A tyrosine sits on a loop of Anaplasma translation initiation factor IF-3, and the heavy chain of an antibody Fv gathers around it. What does this site ask of a binder? Every structure and outcome here comes from a model's assessment of the interface, not from measurement.

The target: MSSIGQARSSSLKELKFRLNIEDNDYNIKLNNLKGFIEKGNKVKVSIRFVGRELQYKEVGLGILDRLVNDTEGVARPESSPRMDGNVMSMVFGSKGSGSSSSSLQ

The starting antibody: VH: QVQLVQSGAEVKKPGASVKVSCKASGYNITESAMNWMRQAPGQGLEWMGWIIESINEIKYADKFQGRVTFTLDTSISTAYMELSRLRSDDTAVYYCARSETDEPPLDYWGQGTLVTVSS VL: DVVMTQSPLSLPVTLGQPASISCRSSQSLLLFGSYDRLHWYLQKPGQSPQLLIYKASDRFSGVPDRFSGSGSGTDFTLKISRVEAEDVGVYYCMQNLRLTITFGQGTKLEIK

This is the structural model for those sequences.
Amino acid sequence: MSSIGQARSSSLKELKFRLNIEDNDYNIKLNNLKGFIEKGNKVKVSIRFVGRELQYKEVGLGILDRLVNDTEGVARPESSPRMDGNVMSMVFGSKGSGSSSSSLQ
Amino acid sequence: QVQLVQSGAEVKKPGASVKVSCKASGYNITESAMNWMRQAPGQGLEWMGWIIESINEIKYADKFQGRVTFTLDTSISTAYMELSRLRSDDTAVYYCARSETDEPPLDYWGQGTLVTVSS
Amino acid sequence: DVVMTQSPLSLPVTLGQPASISCRSSQSLLLFGSYDRLHWYLQKPGQSPQLLIYKASDRFSGVPDRFSGSGSGTDFTLKISRVEAEDVGVYYCMQNLRLTITFGQGTKLEIK
């Protein structure tokens, strides 16, 4: 029997990455991402670009691609990365969340 | 006009270190990545890593981690690659080349620096 | 690691004839469906490598239009429509997915 009221609906968690994230911090956030997904949440991963960092969007795309590969079997990206102003973001859900909606077309 | 000019050939003994310079002109060295490659005699190209000063990031290829150091002196527009604990199989031509993430990568190369490691 | 495999490794060609070089990657070089992170370089004898083609098909400034690149994902081709004497050298494909660089083994083009 579930004692947690939030267990019946997913919520959107956010994980913020810096462009120059180090491996230790990356792994902590990766584990948090997996944990949120396993508990039924969606996770918005966001990367804020500051100043000259905007010239290095490839670095941000690289972080997001790494997350896609490292969450194989646990999570699925809901769409391609999105750039809104100086913030790059991507939403991750559980493996089955996106495919069930597309199969009804 | 973008130009990368490297330091001259070096002869080293095993166990020594070498520091190769790469002077940039025609652009601001802080606005792109500086990559380092090497090519052993008769062999293909091997990437050693890059340095991007503007975001304070350095990436070393796994093979060279712990033996190579990249630095920049922005006051003289010069990049440096230092390789330590040299051995005979480090004999190669070493190249610098610039790379931009939203531009053609490795679009301009230095002329190469021959480093010979002989016992 | 992304493995880049070129074929052929040796390519003798008659002057004025076409040449074709294949490059295959161990994984897709499209990042989120954008552009292919596949580039071609020529190293002429005694020279530094020079960029020919970037993003699979875009010719770099000053490169003659007899050079063209094609392909996407994992399979790429460099074509020279009419080989000239100055085209002699070693051709490399290069990938920079996730800012980690790998070169193919090289294809030595020679005039026969």

HC and LC mark the antibody's heavy and light chains, each numbered sequentially, and unmarked residues are the target's. Our tyrosine is Tyr56, and the light chain lies along the helix that follows it. Each mutant is made from the parent, the best design so far, and its swaps carry forward only if it does better.

Do HC Ser32Asp, HC Ile55Leu and LC Leu31Phe make a better binder? No, a far worse one is predicted. In the parent, HC Ser32 makes a backbone hydrogen bond to Tyr56, HC Ile55 rests against Glu53 and Tyr56, and LC Leu31 against Leu61 and Asp65. The mutant cannot be placed reliably, so its contacts offer no explanation.

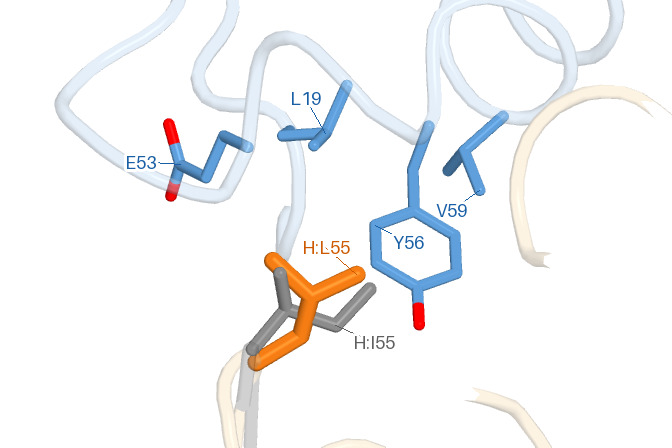
HC Ile55Leu laid onto the parent's pose, with the old side chain gray, the new one orange, and target residues Leu19, Glu53, Tyr56 and Val59 blue. The close-ups each come from a single predicted structure, whose polar contacts are dashed; the text follows the consensus of the predictions, so the two can differ.

Is the mutant with HC Glu57Lys, LC Leu31Arg and LC Leu99Asn worse at binding than the parent? No, it is predicted to be far better, and it becomes the parent. Where HC Glu57 only leaned on Asn20, lysine also reaches Val59 and hydrogen-bonds to the backbone of Leu19 and Ile21. LC Arg31 gives up Leu61 but forms a salt bridge with Asp65, and LC Asn99 keeps Val59 while exchanging Glu58 for Gly62. These polar side chains plausibly suit exposed backbone and an acidic helix, though none can take the credit alone.

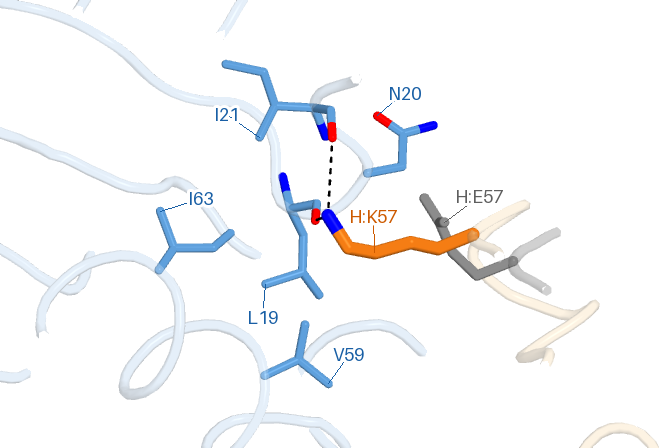
HC Glu57Lys beside Leu19, Asn20, Ile21 and Val59.

Do HC Glu31Asp, HC Lys57Gly and LC Asn99Gly leave binding unchanged? No, predicted binding goes down. HC Asp31 gains a salt bridge with Arg52, but the glycines surrender the bonds to Leu19 and Ile21 and the contacts with Val59 and Gly62. LC Arg31 also loses its bridge to Asp65.

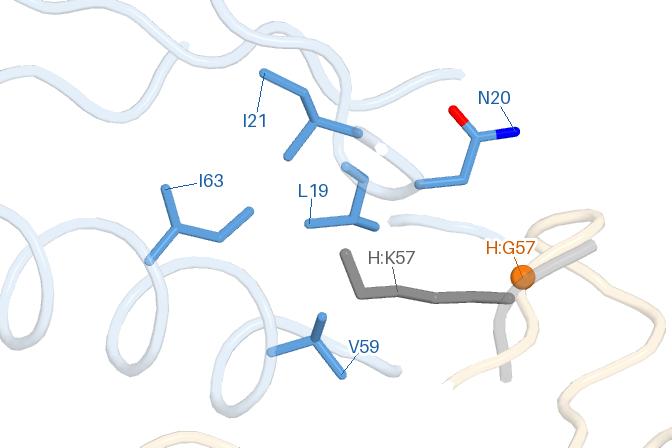
HC Lys57Gly beside Leu19, Asn20 and Ile21.

Would a mutant with HC Thr30Asp, LC Arg98His and LC Asn99Gly bind better or worse than the parent? Far worse, the model says. It yields no trustworthy pose, but we can suspect that histidine, shorter and mostly neutral, cannot replace the salt bridge from LC Arg98 to Asp65.

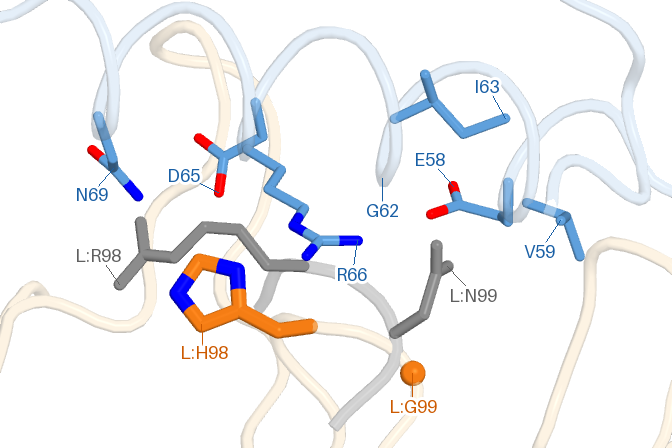
LC Arg98His and LC Asn99Gly with Val59, Gly62, Asp65 and Arg66.

Is the mutant with HC Lys57Gly, HC Thr101Ile and LC Arg98Asn a stronger or weaker binder? Weaker, by prediction. The bonds to Leu19 and Ile21 vanish again, and HC Ile101, lacking a hydroxyl, drops the bond to Gln55's backbone. LC Asn98 bonds to Arg66's backbone but has no charge to offer Asp65.

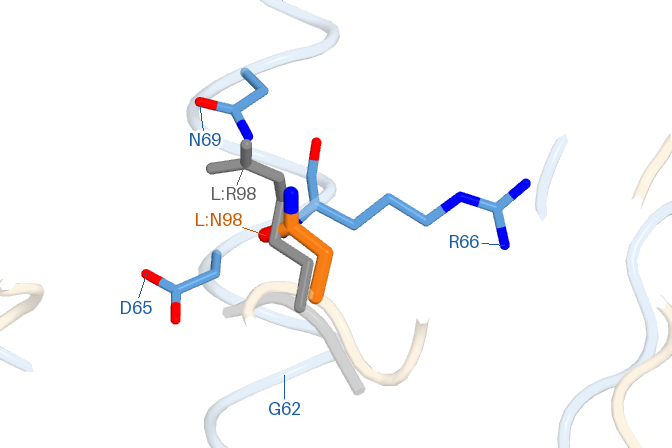
LC Arg98Asn with Asp65, Arg66 and Asn69.

Do HC Glu31Asp, HC Ser32Gly and HC Asp102Lys make a better binder? Yes, the model says they do, and this mutant becomes the parent. HC Glu31 merely grazed Gln55 and Tyr56, whereas aspartate pairs with Arg52. HC Gly32 keeps the backbone bond to Tyr56. HC Lys102 makes no lasting contact, though removing an acid near Glu58 may ease repulsion.

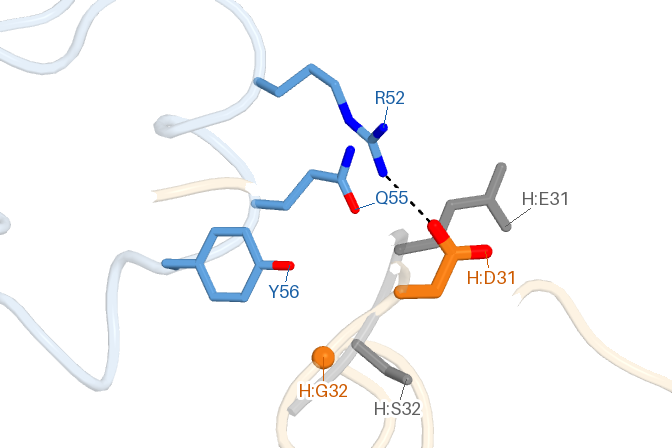
HC Glu31Asp and HC Ser32Gly with Arg52, Gln55 and Tyr56.

Is the mutant with HC Asp31Thr, HC Thr101Ala and LC Arg31Ile worse at binding? No, it is computed to be equivalent, so the parent stays. HC Thr31 trades the Arg52 bridge for a backbone bond to Tyr56. HC Ala101 still meets Gln55 and Tyr56, and LC Ile31 still meets Asp65. Neither lost charge seems essential.

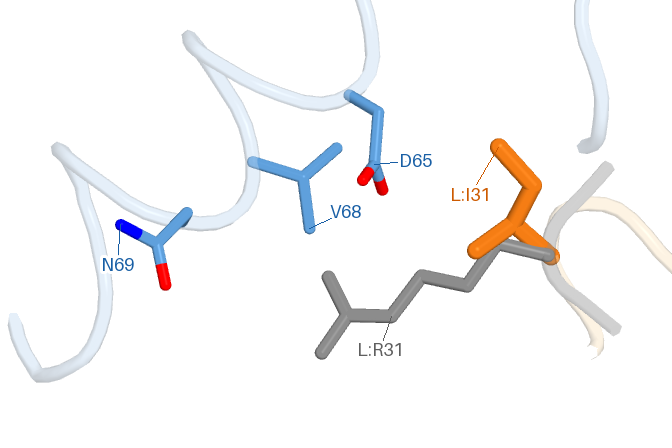
LC Arg31Ile near Asp65, Val68 and Asn69.

Do LC Tyr35Asn, LC Leu97Val and LC Arg98Pro leave binding unchanged? No, modelled binding falls sharply. Two acids lose partners: Glu58 its hydrogen bond from LC Tyr35, and Asp65 its bridge from LC Arg98. LC Val97, like the leucine, only brushes Asp65.

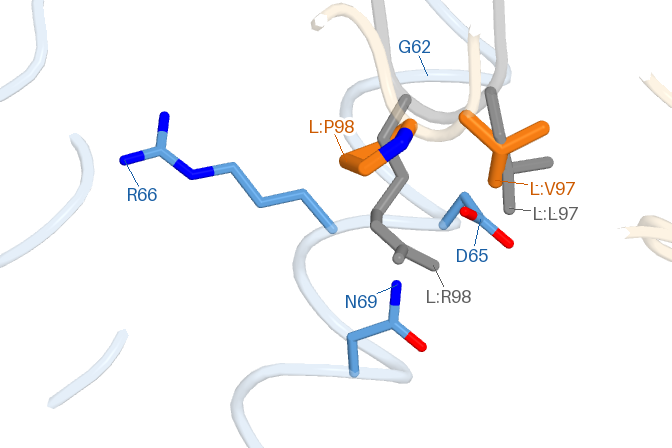
LC Arg98Pro and LC Leu97Val with Gly62, Asp65 and Arg66.

Would a mutant with HC Ile52Val, HC Lys57Gly and HC Thr101Gln bind better or worse? Neither; the prediction is about the same. HC Val52 retains Tyr56, and HC Gln101 retains Gln55. The lysine's bonds disappear, perhaps offset by a backbone bond from HC Asn56 to Asn20. Earlier setbacks with this glycine may therefore owe more to the accompanying swaps.

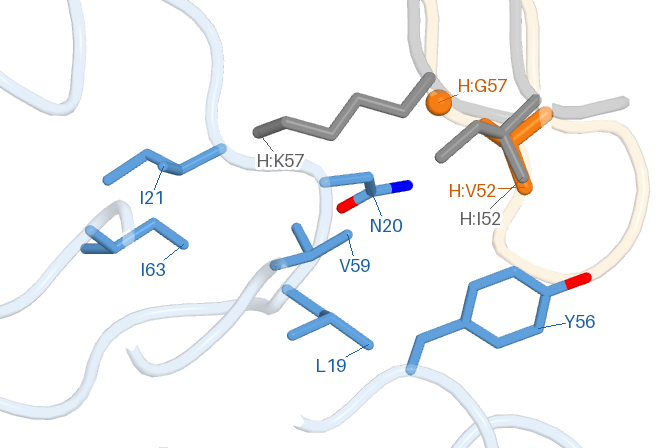
HC Lys57Gly and HC Ile52Val with Leu19, Asn20, Ile21 and Tyr56.

Is the mutant with HC Ser54Ala, LC Arg98His and LC Asn99Gly stronger or weaker? Much weaker, in the model. HC Ala54 touches Tyr56 but lacks serine's hydrogen bond. LC His98 touches Asp65 without a salt bridge, and LC Gly99 loses the bond that asparagine makes to Val59's backbone in this parent.

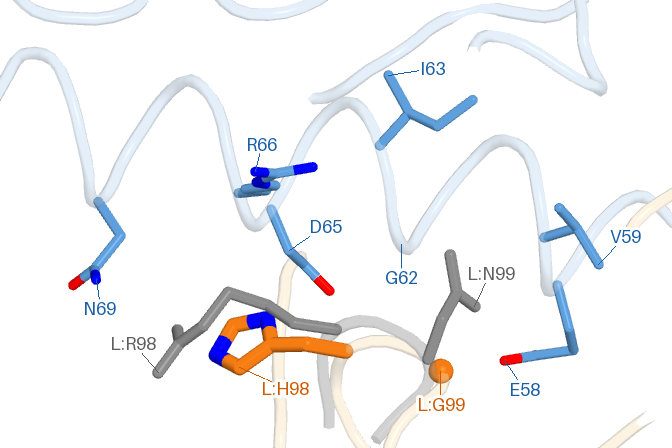
LC Arg98His and LC Asn99Gly with Val59, Gly62 and Asp65.

Do HC Thr101Asn, LC Phe32Ile and LC Arg98His make a better binder? No, we expect a far worse one. The ring of LC Phe32 nestles among Leu61, Leu64, Asp65, Val68, Pro81 and Met90, a largely hydrophobic patch that isoleucine abandons for Ser80 and Leu104. The Asp65 bridge goes too, and a bond from HC Asn101 to Gln55's backbone evidently cannot compensate.

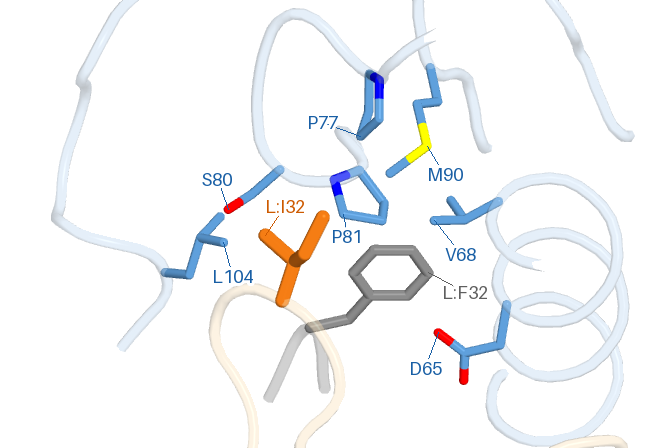
LC Phe32Ile with Val68, Ser80, Pro81, Met90 and Leu104.

Is the mutant with HC Thr30Trp, LC Phe32Ile and LC Arg37Asn worse at binding? Yes, it is predicted to be far worse. LC Ile32 reaches only Ser80 and Pro81, LC Asn37 forfeits arginine's salt bridge with Glu58, and HC Trp30 trades a backbone bond to Tyr56 for contact with Arg52. Even the unaltered LC Arg98 loses its bridge.

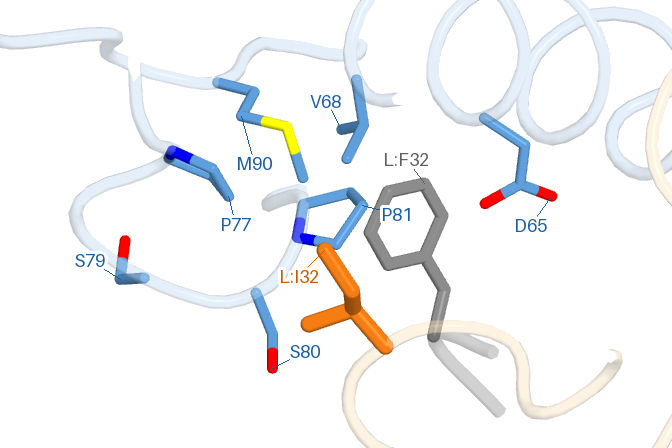
LC Phe32Ile with Asp65, Val68, Ser80 and Pro81.

Do HC Gly32Ser, HC Thr101Val and LC Asn99Leu leave binding unchanged? No, computed binding goes down. HC Val101 and LC Leu99 keep their neighbours, but leucine's side chain cannot bond to Val59's backbone, and HC Ser32 loses the bond to Tyr56. Packing alone apparently falls short.

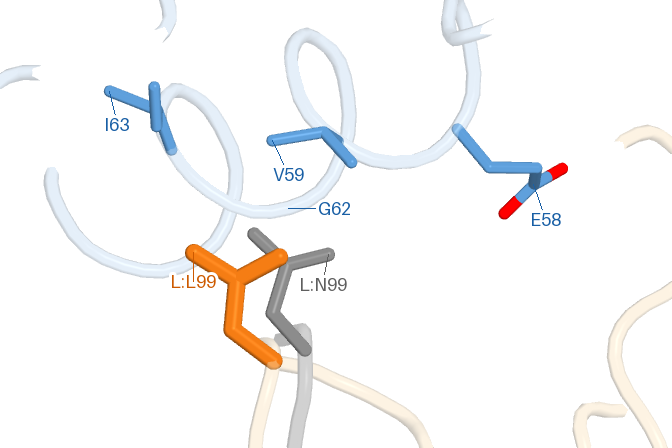
LC Asn99Leu beside Val59 and Gly62.

Would a mutant with HC Asp31Trp, LC Phe32Leu and LC Arg98Asn bind better or worse? Far worse, by prediction. The bridges to Arg52 and Asp65 both go. LC Leu32 stays on the hydrophobic patch but misses Leu61 and Val68, suggesting that the ring's breadth matters.

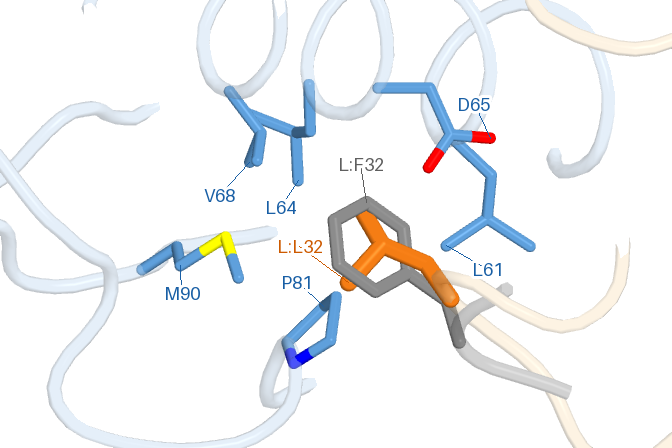
LC Phe32Leu among Leu61, Leu64, Val68, Pro81 and Met90.

Is the mutant with HC Gly32Ser, HC Met34Ile and HC Lys57Leu stronger or weaker? Neither; it is modelled about on par with the parent. HC Ser32 keeps the Tyr56 bond this time, and HC position 34 has no steady contact either way. HC Leu57 lies against Leu19 and Asn20, so the lysine's hydrogen bonds again look dispensable.

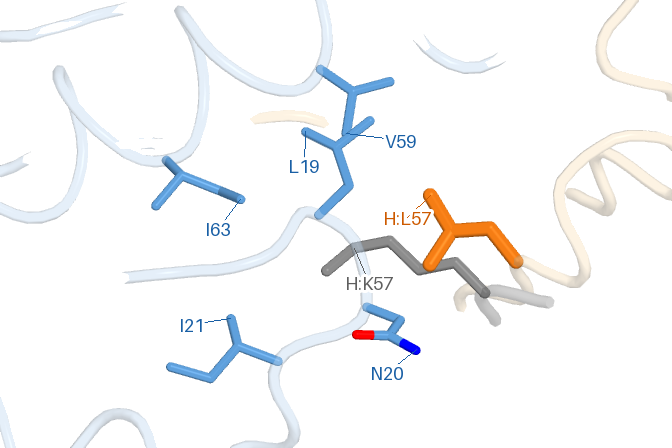
HC Lys57Leu beside Leu19, Asn20 and Ile21.

Do HC Ser54Met, HC Ile55His and HC Thr101Lys make a better binder? No, the model finds a far worse one. HC Met54 replaces the hydrogen bond to Tyr56 with packing, HC His55 leaves Leu19 and Tyr56 while bonding to Glu53, and HC Lys101 keeps only Gln55. New bonds to Arg52 appear elsewhere, but disturbing the tyrosine's surroundings probably costs more.

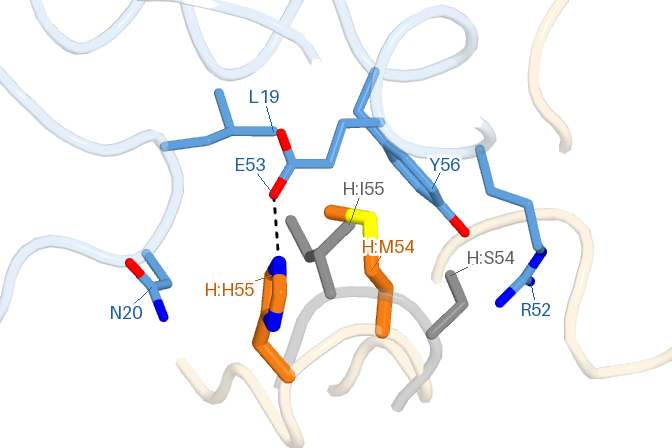
HC Ile55His and HC Ser54Met with Leu19, Glu53 and Tyr56.

Is the mutant with HC Lys59Tyr, HC Thr101His and LC Asn99Trp worse at binding? Yes, it is computed to be far worse. HC Tyr59 removes a positive charge near Arg66, which ought to help. But HC His101 loses Tyr56, and LC Trp99, perhaps too bulky, leaves Val59 and Gly62 for Ile63 and Arg66.

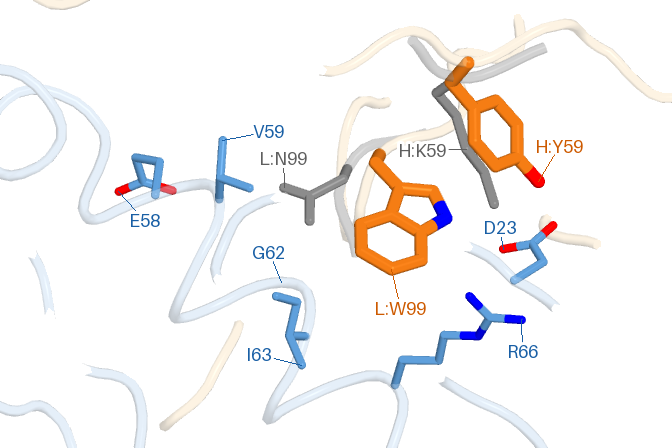
LC Asn99Trp and HC Lys59Tyr with Asp23, Val59, Ile63 and Arg66.

The best design, predicted to bind far better than the start, thus carries HC Glu31Asp, HC Ser32Gly, HC Glu57Lys, HC Asp102Lys, LC Leu31Arg and LC Leu99Asn.

Its sequence: VH: QVQLVQSGAEVKKPGASVKVSCKASGYNITDGAMNWMRQAPGQGLEWMGWIIESINKIKYADKFQGRVTFTLDTSISTAYMELSRLRSDDTAVYYCARSETKEPPLDYWGQGTLVTVSS VL: DVVMTQSPLSLPVTLGQPASISCRSSQSLLRFGSYDRLHWYLQKPGQSPQLLIYKASDRFSGVPDRFSGSGSGTDFTLKISRVEAEDVGVYYCMQNLRNTITFGQGTKLEIK

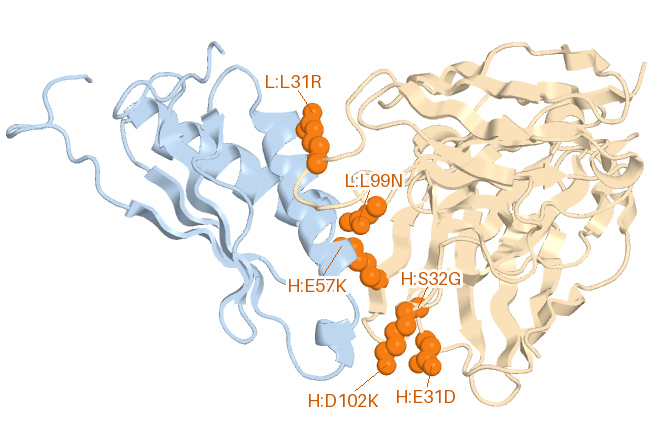
The final complex, with the target pale blue, the binder pale orange, and side chains that differ from the start as orange spheres.

So what does this target want? Because the swaps came in groups, each answer is an inference. Along the helix, the predictions favor an aromatic LC Phe32 on the hydrophobic patch, a positive LC Arg98 at Asp65, a compact polar LC Asn99 at Val59, and LC Tyr35 and LC Arg37 as partners for Glu58. Around Tyr56, they favor backbone bonds from HC Thr30 and HC Gly32, the small hydroxyl of HC Ser54, and the hydrophobic HC Ile55. They allow some variety at HC positions 31, 57 and 101 and at LC position 31. They disfavor replacing the LC Phe32 ring with an aliphatic side chain, putting glycine or hydrophobic bulk at LC position 99, and stripping Glu58 or Asp65 of their salt bridges.